The binder, a nanobody, covers a surface of loops and adjoining strands on an ASCH domain-containing protein from a Chloroflexota bacterium.

Target sequence: MTSVTEGSMEKLVLAITAEHADALLDGTRAADHRTSPPAHLPAKAYLAVVGTGTVVGECVLGERSGRTKAGWTLPVTKARRYKRPRPVADFGLQKIPRSFRYV

Starting binder: QVQLQESGGGLVQPGGSLRLSCAASGSISGIAIMGWYRQPPGKQREWVATIFIDGKTIYADSVKGRFAISRDNAKNTVYLQMNDLKPEDTAVYYCNAEEPDPNSWGQGTQVTVSS

A model of the two together, with the target as the first chain:
């Protein structure tokens, strides 16, 4: 388990496809890959589905765990699907970011 | 492309231990992320544990402290050591090579924890 600092974890909105979000939230994948990963990890990540303007769930992104041809590997834990999608504005953003944005 | 074969399942009493194996073959040169999943009776498949290329491991909260995932790169085999087994651990256990192919599953191995 990636160590989590109580109550001080940074938070970000993560841009993601519907398919990849479903895989993380359904538990069929345990990693996210980014060529330019967030600098401050671990972080709570709000999963914003591109093209929808909504956040469908959340997870914890861990420290990098190696590099593959898909990019830097970020472990995903504590994935949880929201009962109702929430607009990205609830998270302090006007639109879904290109890759991610701290909030 | 990657073929996975699970083994080591069986019937065990509560509190017992079991070690599962997952042998990988085929296009194995790109394997970077291996995981164990389980499907309890009448439920959807759920994630159990993952081991990454750098050796980092992560676990579902329900198994942390009881299960240990490990890897033998020379044999292209991943293991799941399951200790202090409980009836709720009863499931078909699958391994998966998320990197390179999260849709690659073996046939599964049955673990039954019962008195």
């Amino acid at each position: 388990m990636t160590s989590v600092t109580e109550g001080s974890m940074e938070k970000l909105v993560l841009a993601i496809t519907a398919e990849h979000a479903d895989a993380l939230l359904d538990g069929t994948r345990a990693a996210d890959h980014r060529t330019s990963p967030p600098a401050h990890l671990p972080a709570k990540a709000y999963l914003a589905v591109v093209g929808t303007g909504t956040v469908v769930g959340e997870c914890v992104l861990g420290e990098r765990s190696g590099r593959t041809k898909a990019g830097w590997t970020l472990p995903v834990t504590k994935a949880r699907r929201y009962k109702r999608p929430r607009p990205v504005a609830d998270f302090g953003l006007q639109k879904i970011p290109r890759s991610f944005r701290y909030v | 492309q990657v073929q996975l074969q699970e083994s080591g399942g069986g019937l065990v009493q509560p509190g017992g231990s079991l070690r599962l194996s997952c042998a990988a073959s085929g296009s194995i040169s790109g394997i970077a992320i291996m995981g164990w999943y389980r499907q309890p009776p009448g439920k959807q498949r759920e994630w159990v544990a993952t081991i990454f290329i750098d050796g980092k491991t992560i676990y579902a909260d329900s198994v942390k402290g009881r299960f240990a995932i490990s890897r033998d790169n020379a044999k292209n085999t991943v293991y799941l050591q399951m200790n202090d087994l409980k009836p709720e651990d009863t499931a078909v256990y699958y391994c998966n090579a998320e990197e390179p192919d999260p849709n690659s599953w073996g046939q599964g191995t049955q673990v039954t924890v019962s008195s």

All structures and binding outcomes here are computed estimates, and none has been measured. Numbering runs sequentially along each chain, not by an antibody scheme. Each candidate mutates the working design, the best binder so far, and is compared with it.

## Candidate 1

What happens to binding with G30D + I53V?

Result: Predicted binding gets far weaker. In the binder, CDR1's Gly30 has no stable contact, and CDR2's Ile53 only grazes target Ser65 and Gly66. The mutant cannot be placed reliably on the target, so contacts cannot show which mutation is responsible.

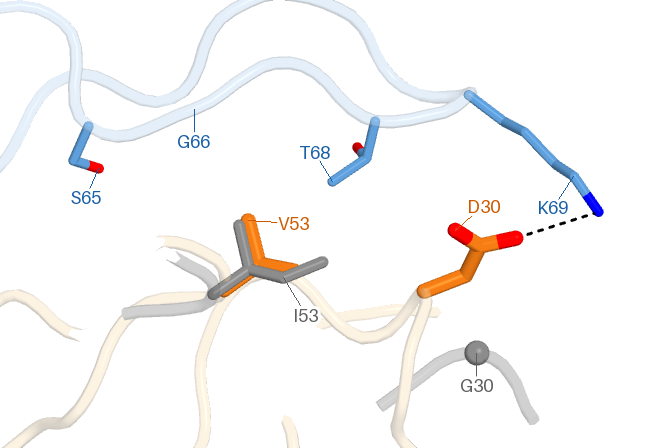
G30D + I53V near target Ser65, Gly66 and Thr68, with old side chains gray, new ones orange and target residues blue. In every panel, a dashed line is a polar contact in that particular model; the discussion ignores those that don't recur across predictions.

## Candidate 2

Should I33A + I53V bind worse than the working design?

Result: No, it is predicted to bind far better, and both mutations are kept. Binder Ile33 brushes target Ala31, His33 and Thr73, whereas alanine makes no lasting contact. Binder Val53 now rests on target Gly66, and binder Glu98 gains a hydrogen bond to target His33, though binder Ile58 leaves target Pro75. Smaller side chains may let the loops settle closer. Valine's presence here also casts suspicion on G30D in candidate 1.

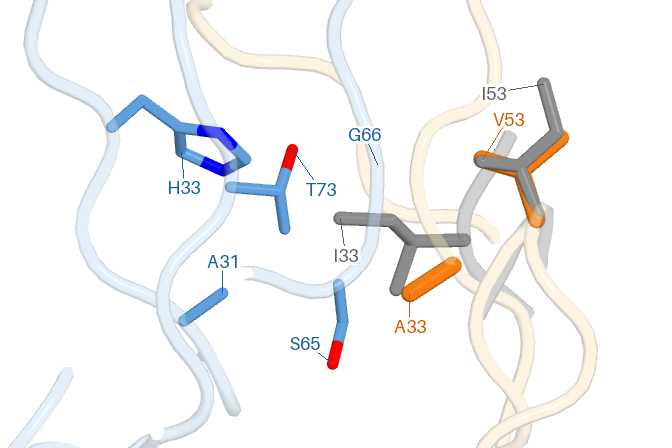
I33A + I53V beside target Ala31, His33, Gly66 and Thr73.

## Candidate 3

Is K56D worth pursuing?

Result: No, predicted binding is far worse. CDR2's Lys56 lies against target Ser65 and hydrogen-bonds to it; with aspartate, no reliable complex emerges. A short, negative side chain probably cannot replace a long hydrogen-bond donor here.

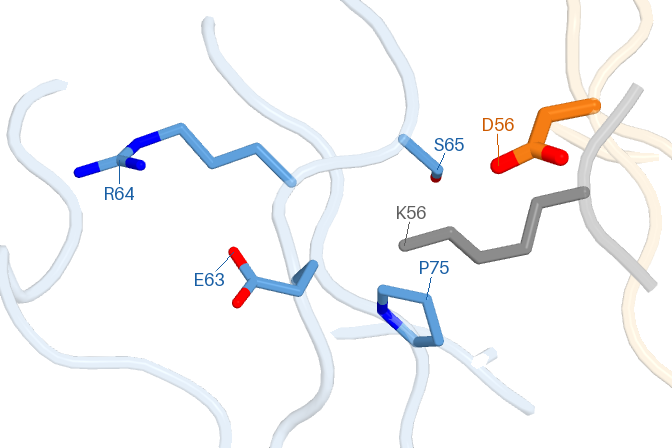
K56D near target Glu63, Arg64 and Ser65.

## Candidate 4

How does binding respond to A32S + K56S?

Result: It weakens in the prediction. CDR1's Ser32 keeps alanine's contact with target Thr73 and adds a hydrogen bond to target His33, but binder Glu98 loses its own bond to that histidine. Binder Ser56 hardly reaches target Ser65, although binder Asp54 gains a backbone bond there. Either mutation could be responsible.

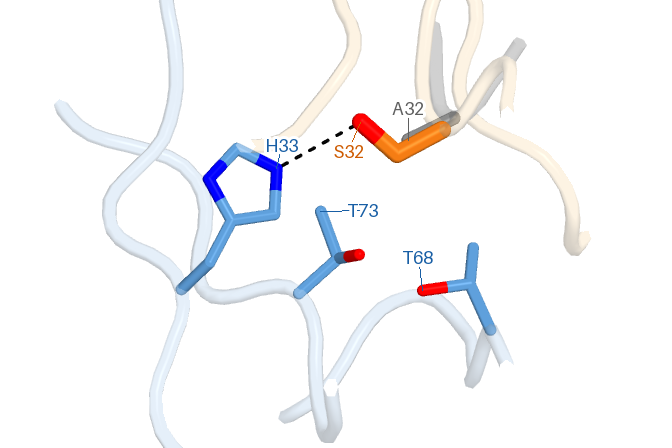
A32S among target His33, Thr68 and Thr73.

## Candidate 5

Would D101N bind worse than the working design?

Result: No, it is expected to bind about equally. CDR3's Asp101 only skims target Arg29. Asparagine gains a backbone hydrogen bond to it, while binder Tyr37 leaves target Gly27. The negative charge appears dispensable.

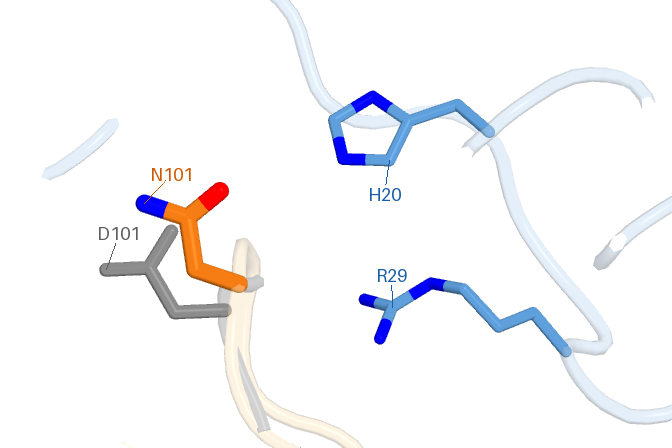
D101N near target His20 and Arg29.

## Candidate 6

Is P102Y worth pursuing for binding?

Result: Yes, it is predicted to bind better, and it is kept. Proline and tyrosine at this CDR3 position both merely graze target Arg29, and binder Tyr37 loses contact with target Gly27. The contacts do not explain the gain; removing proline's backbone constraint might.

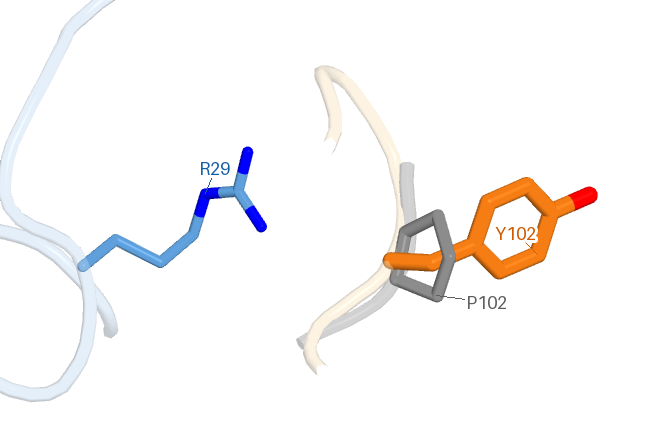
P102Y beside target Arg29.

## Candidate 7

What does F52L do to binding?

Result: Computed binding falls sharply. CDR2's Phe52 spans target Ser65, Thr73 and Pro75, whereas leucine misses Thr73. Binder Ile58 also leaves target Thr77, while binder Glu98 gains packing on target His33. This patch seems to need a broad, flat ring.

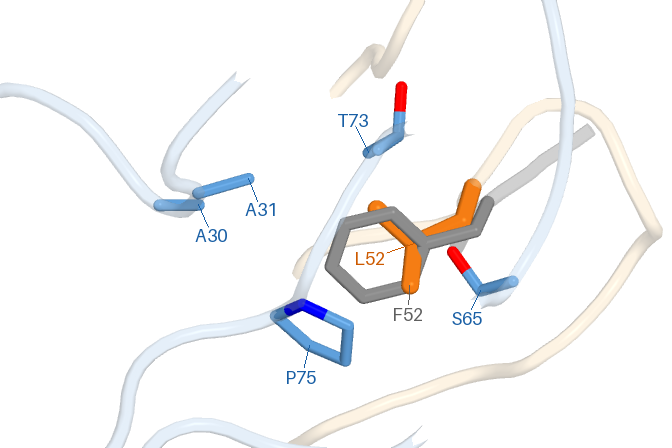
F52L against target Ser65, Thr73 and Pro75.

## Candidate 8

Should we expect A32N + Y102W to bind worse than the working design?

Result: Yes, far worse in the model. Binder Ala32 simply rests on target Thr73, while asparagine presses on target His33 and Thr68 and hydrogen-bonds to both threonines. Binder Trp102, like tyrosine, scarcely meets target Arg29. The added contacts do not explain the loss, though burying a polar group can cost more than its bonds repay.

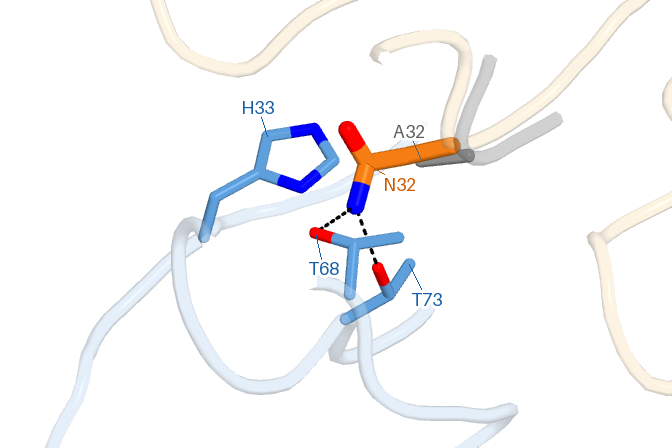
A32N among target His33, Thr68 and Thr73.

## Candidate 9

Does I31Y + N103L merit pursuing?

Result: No, it is predicted to bind worse. Binder position 31, in CDR1, only brushes target Thr68 either way. CDR3's Asn103 hydrogen-bonds to target Arg29 and the Thr28 backbone; leucine touches both but cannot make those bonds. That loss is the likelier cause, despite new bonds from binder Tyr37 and Asn96 to the same target loop.

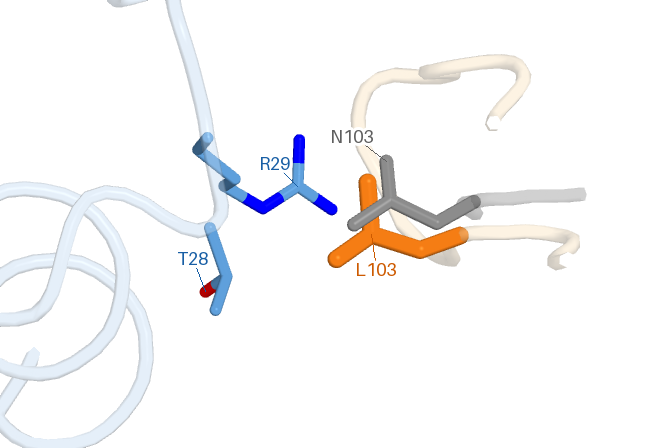
N103L beside target Thr28 and Arg29.

## Candidate 10

What happens if we go with Y102T?

Result: Predicted binding is roughly unchanged. Binder Thr102 replaces tyrosine's glancing contact with a backbone hydrogen bond to target Arg29. The aromatic ring therefore seems unnecessary for the gain over proline.

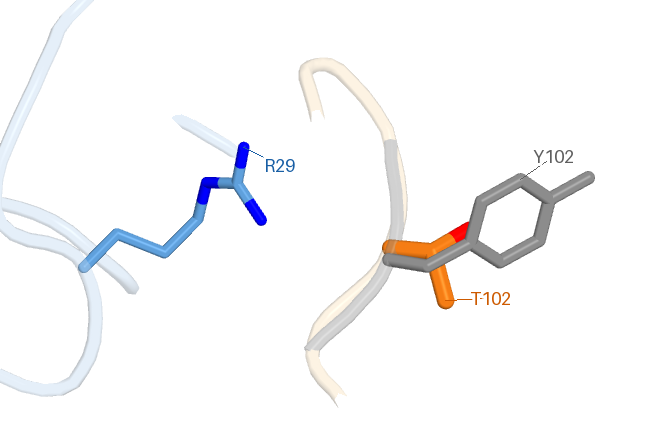
Y102T beside target Arg29.

## Candidate 11

Is I58M + P100A likely to bind worse than the working design?

Result: No, modelled binding improves, and both mutations are kept. In CDR2, Ile58 lies on target Thr77, whereas methionine reaches target Pro75. In CDR3, Ala100 retains proline's backbone bond to target Arg29 and contact with His33, but leaves target Ala70. Binder Glu98 now also packs against that histidine. A flexible hydrophobic side chain or a freer loop could each help.

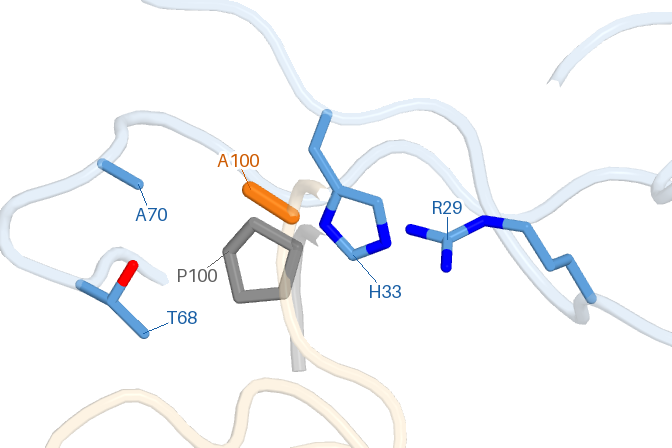
P100A near target Arg29, His33 and Ala70.

## Candidate 12

Is N96F + D101T worth taking further?

Result: No, predicted binding is much weaker. At CDR3's base, Asn96 grazes target Thr28, while phenylalanine grazes target Ala30. Binder Thr101 keeps aspartate's faint contact with target Arg29 but not His20. Binder Thr50 loses target Ala30, although binder Tyr37 gains target Gly27. The bulky ring may disturb the fit, but it is not tested alone.

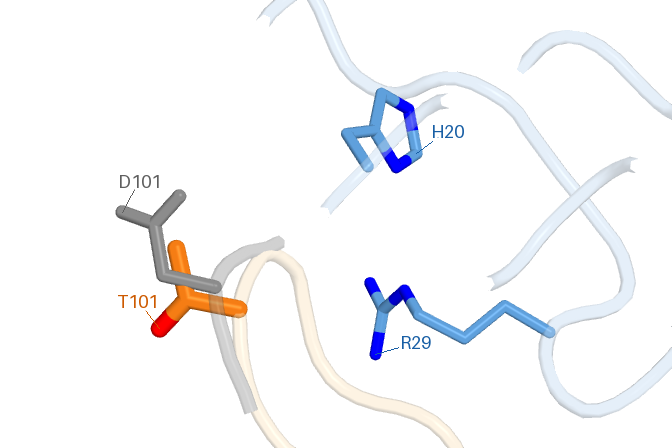
D101T near target His20 and Arg29.

## Candidate 13

How does V53M + Y102N affect binding?

Result: The prediction stays about level. Binder Met53 gives up valine's packing on target Gly66 and only brushes target Ser65. Binder Asn102 remains as marginal to target Arg29 as tyrosine. The Gly66 contact appears not to be essential.

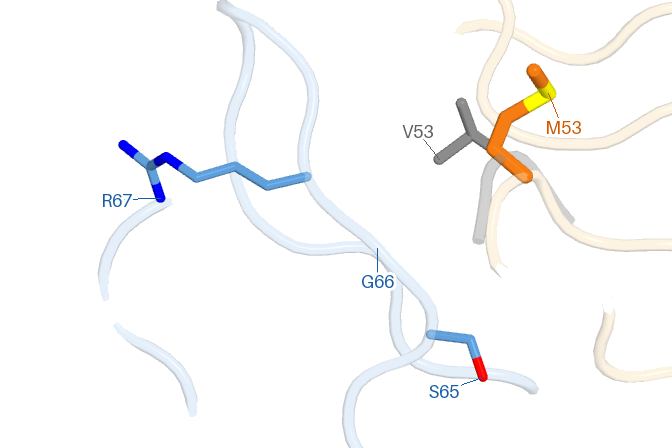
V53M near target Ser65, Gly66 and Arg67.

## Candidate 14

Should F52L + D101Y bind worse than the working design?

Result: Yes, it is predicted to be far worse. Binder Phe52 now covers target Ala30, Ser65, Thr73 and Pro75, and leucine retains only Pro75. Binder Tyr101, like aspartate, just skims target His20 and Arg29. Given candidate 7, the missing ring is the probable cause.

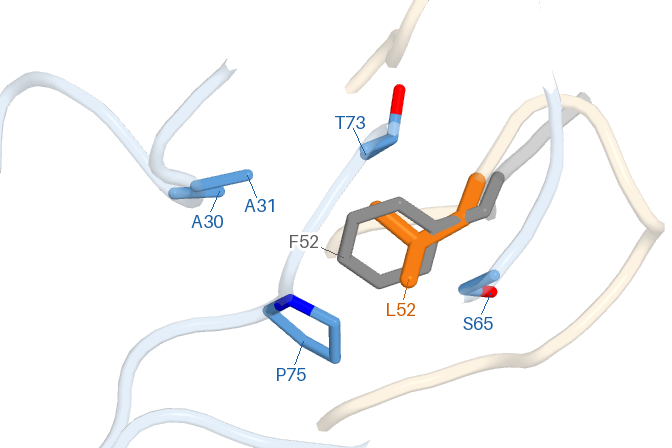
F52L beside target Ala30, Ser65, Thr73 and Pro75.

## Candidate 15

Is there a case for pursuing D54F + E98D?

Result: No, computed binding is worse. CDR2's Phe54 extends aspartate's contact with target Ser65 to Gly66 and Trp72, and adds a backbone bond. CDR3's Asp98 keeps glutamate's salt bridge to target Arg29 and bond to His33, but loses the bonds to the target backbone at Ala30 and Ala31. Binder Glu99 and Asn103 each lose a bond too. Aspartate, one carbon shorter, probably cannot span this network.

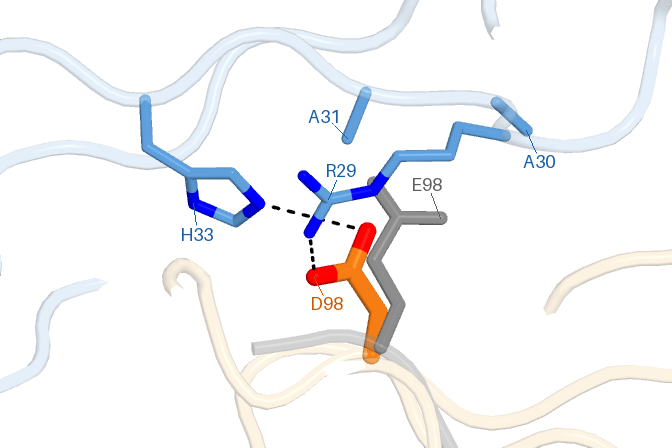
E98D among target Arg29, Ala30, Ala31 and His33.

## Candidate 16

What happens to binding with Y102Q?

Result: Very little, by prediction. Binder Gln102 only grazes target Arg29, as tyrosine does, again suggesting that this side chain contributes little directly.

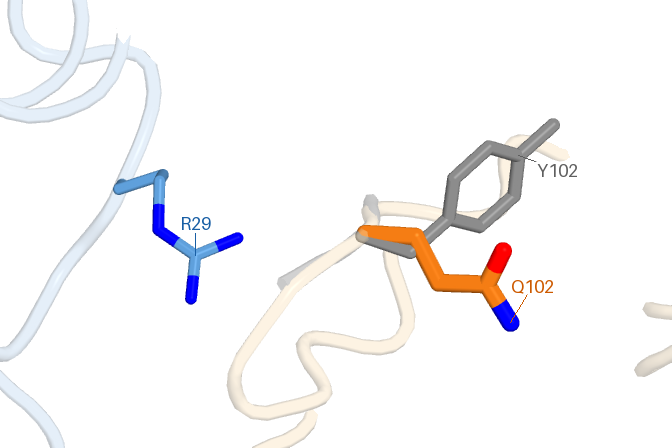
Y102Q beside target Arg29.

## Candidate 17

Would F52Y + D101E bind worse than the working design?

Result: No, predicted binding is about the same. Binder Tyr52 preserves phenylalanine's contacts and adds a hydrogen bond to the target's Ala30 backbone. Binder Glu101 turns a faint contact with target His20 into a backbone bond, while binder Asn103 loses its bond to target Thr28. Keeping the ring appears to suffice.

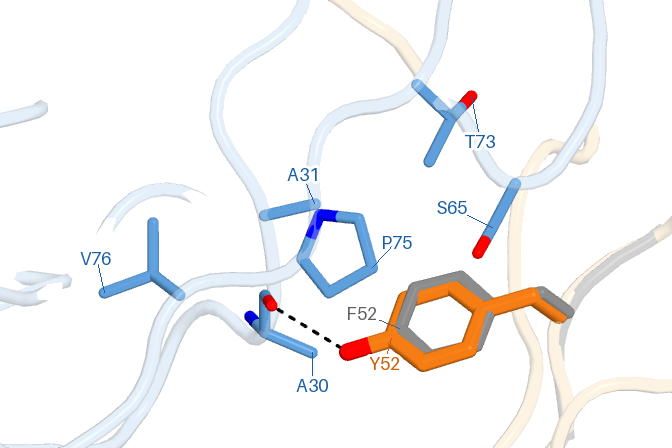
F52Y against target Ala30, Ser65, Thr73 and Pro75.

## Candidate 18

Is G30A + F52L worth pursuing?

Result: No, it is expected to bind worse. Binder position 30 only brushes target Thr68 as either glycine or alanine. Binder Leu52 keeps target Ser65 and Pro75 but loses target Ala30 and Thr73, again pointing to the missing ring.

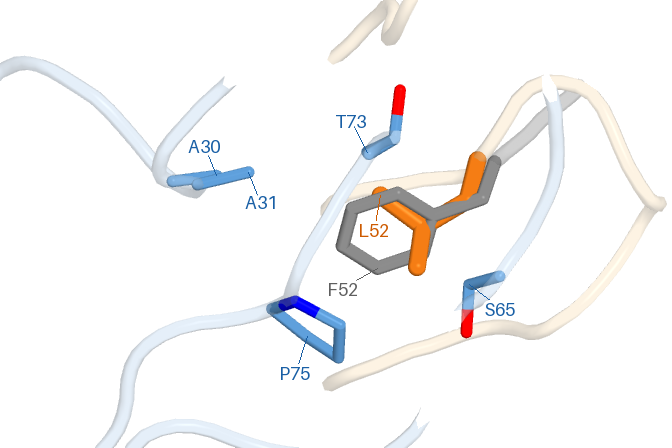
F52L near target Ala30, Ser65, Thr73 and Pro75.

## What this target wants

The best design is candidate 11, carrying I33A + I53V + I58M + P100A + P102Y. It has a confidently modelled interface and is predicted to bind far better than the start.

Final binder: QVQLQESGGGLVQPGGSLRLSCAASGSISGIAAMGWYRQPPGKQREWVATIFVDGKTMYADSVKGRFAISRDNAKNTVYLQMNDLKPEDTAVYYCNAEEADYNSWGQGTQVTVSS

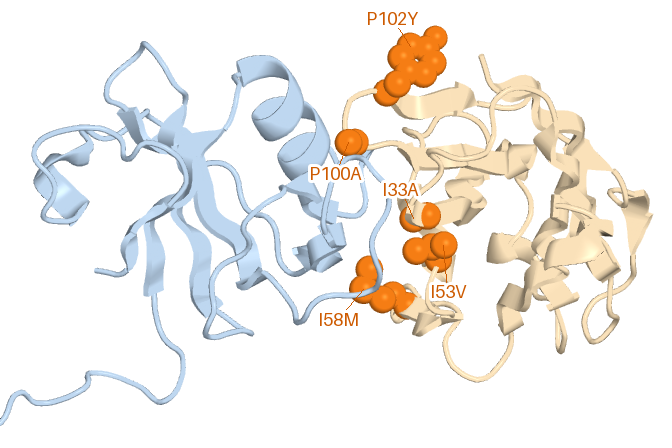
The final complex, with the target pale blue, the binder pale orange and side chains that differ from the start as orange spheres.

The predictions favor two anchors on the binder. One is an aromatic ring at 52, phenylalanine or tyrosine, across target Ala30, Ser65, Thr73 and Pro75. The other is glutamate at 98, long enough to join target Arg29, His33 and the backbone between them.

Around these, they favor binder Asn103 for hydrogen bonds to target Thr28 and Arg29, small alanines at 32 and 33, valine at 53, methionine at 58 and lysine at 56. CDR3 fares better without prolines at 100 and 102, and positions 101 and 102 accept several polar side chains. Many of these preferences come from paired mutations and remain tentative.

The clearest things to avoid in the binder are leucine at 52 and aspartate at 56. Aspartate at 30 or 98, larger polar residues at 32, phenylalanine at 96 and leucine at 103 are also suspect. Extra hydrogen bonds alone do not reliably improve predicted binding.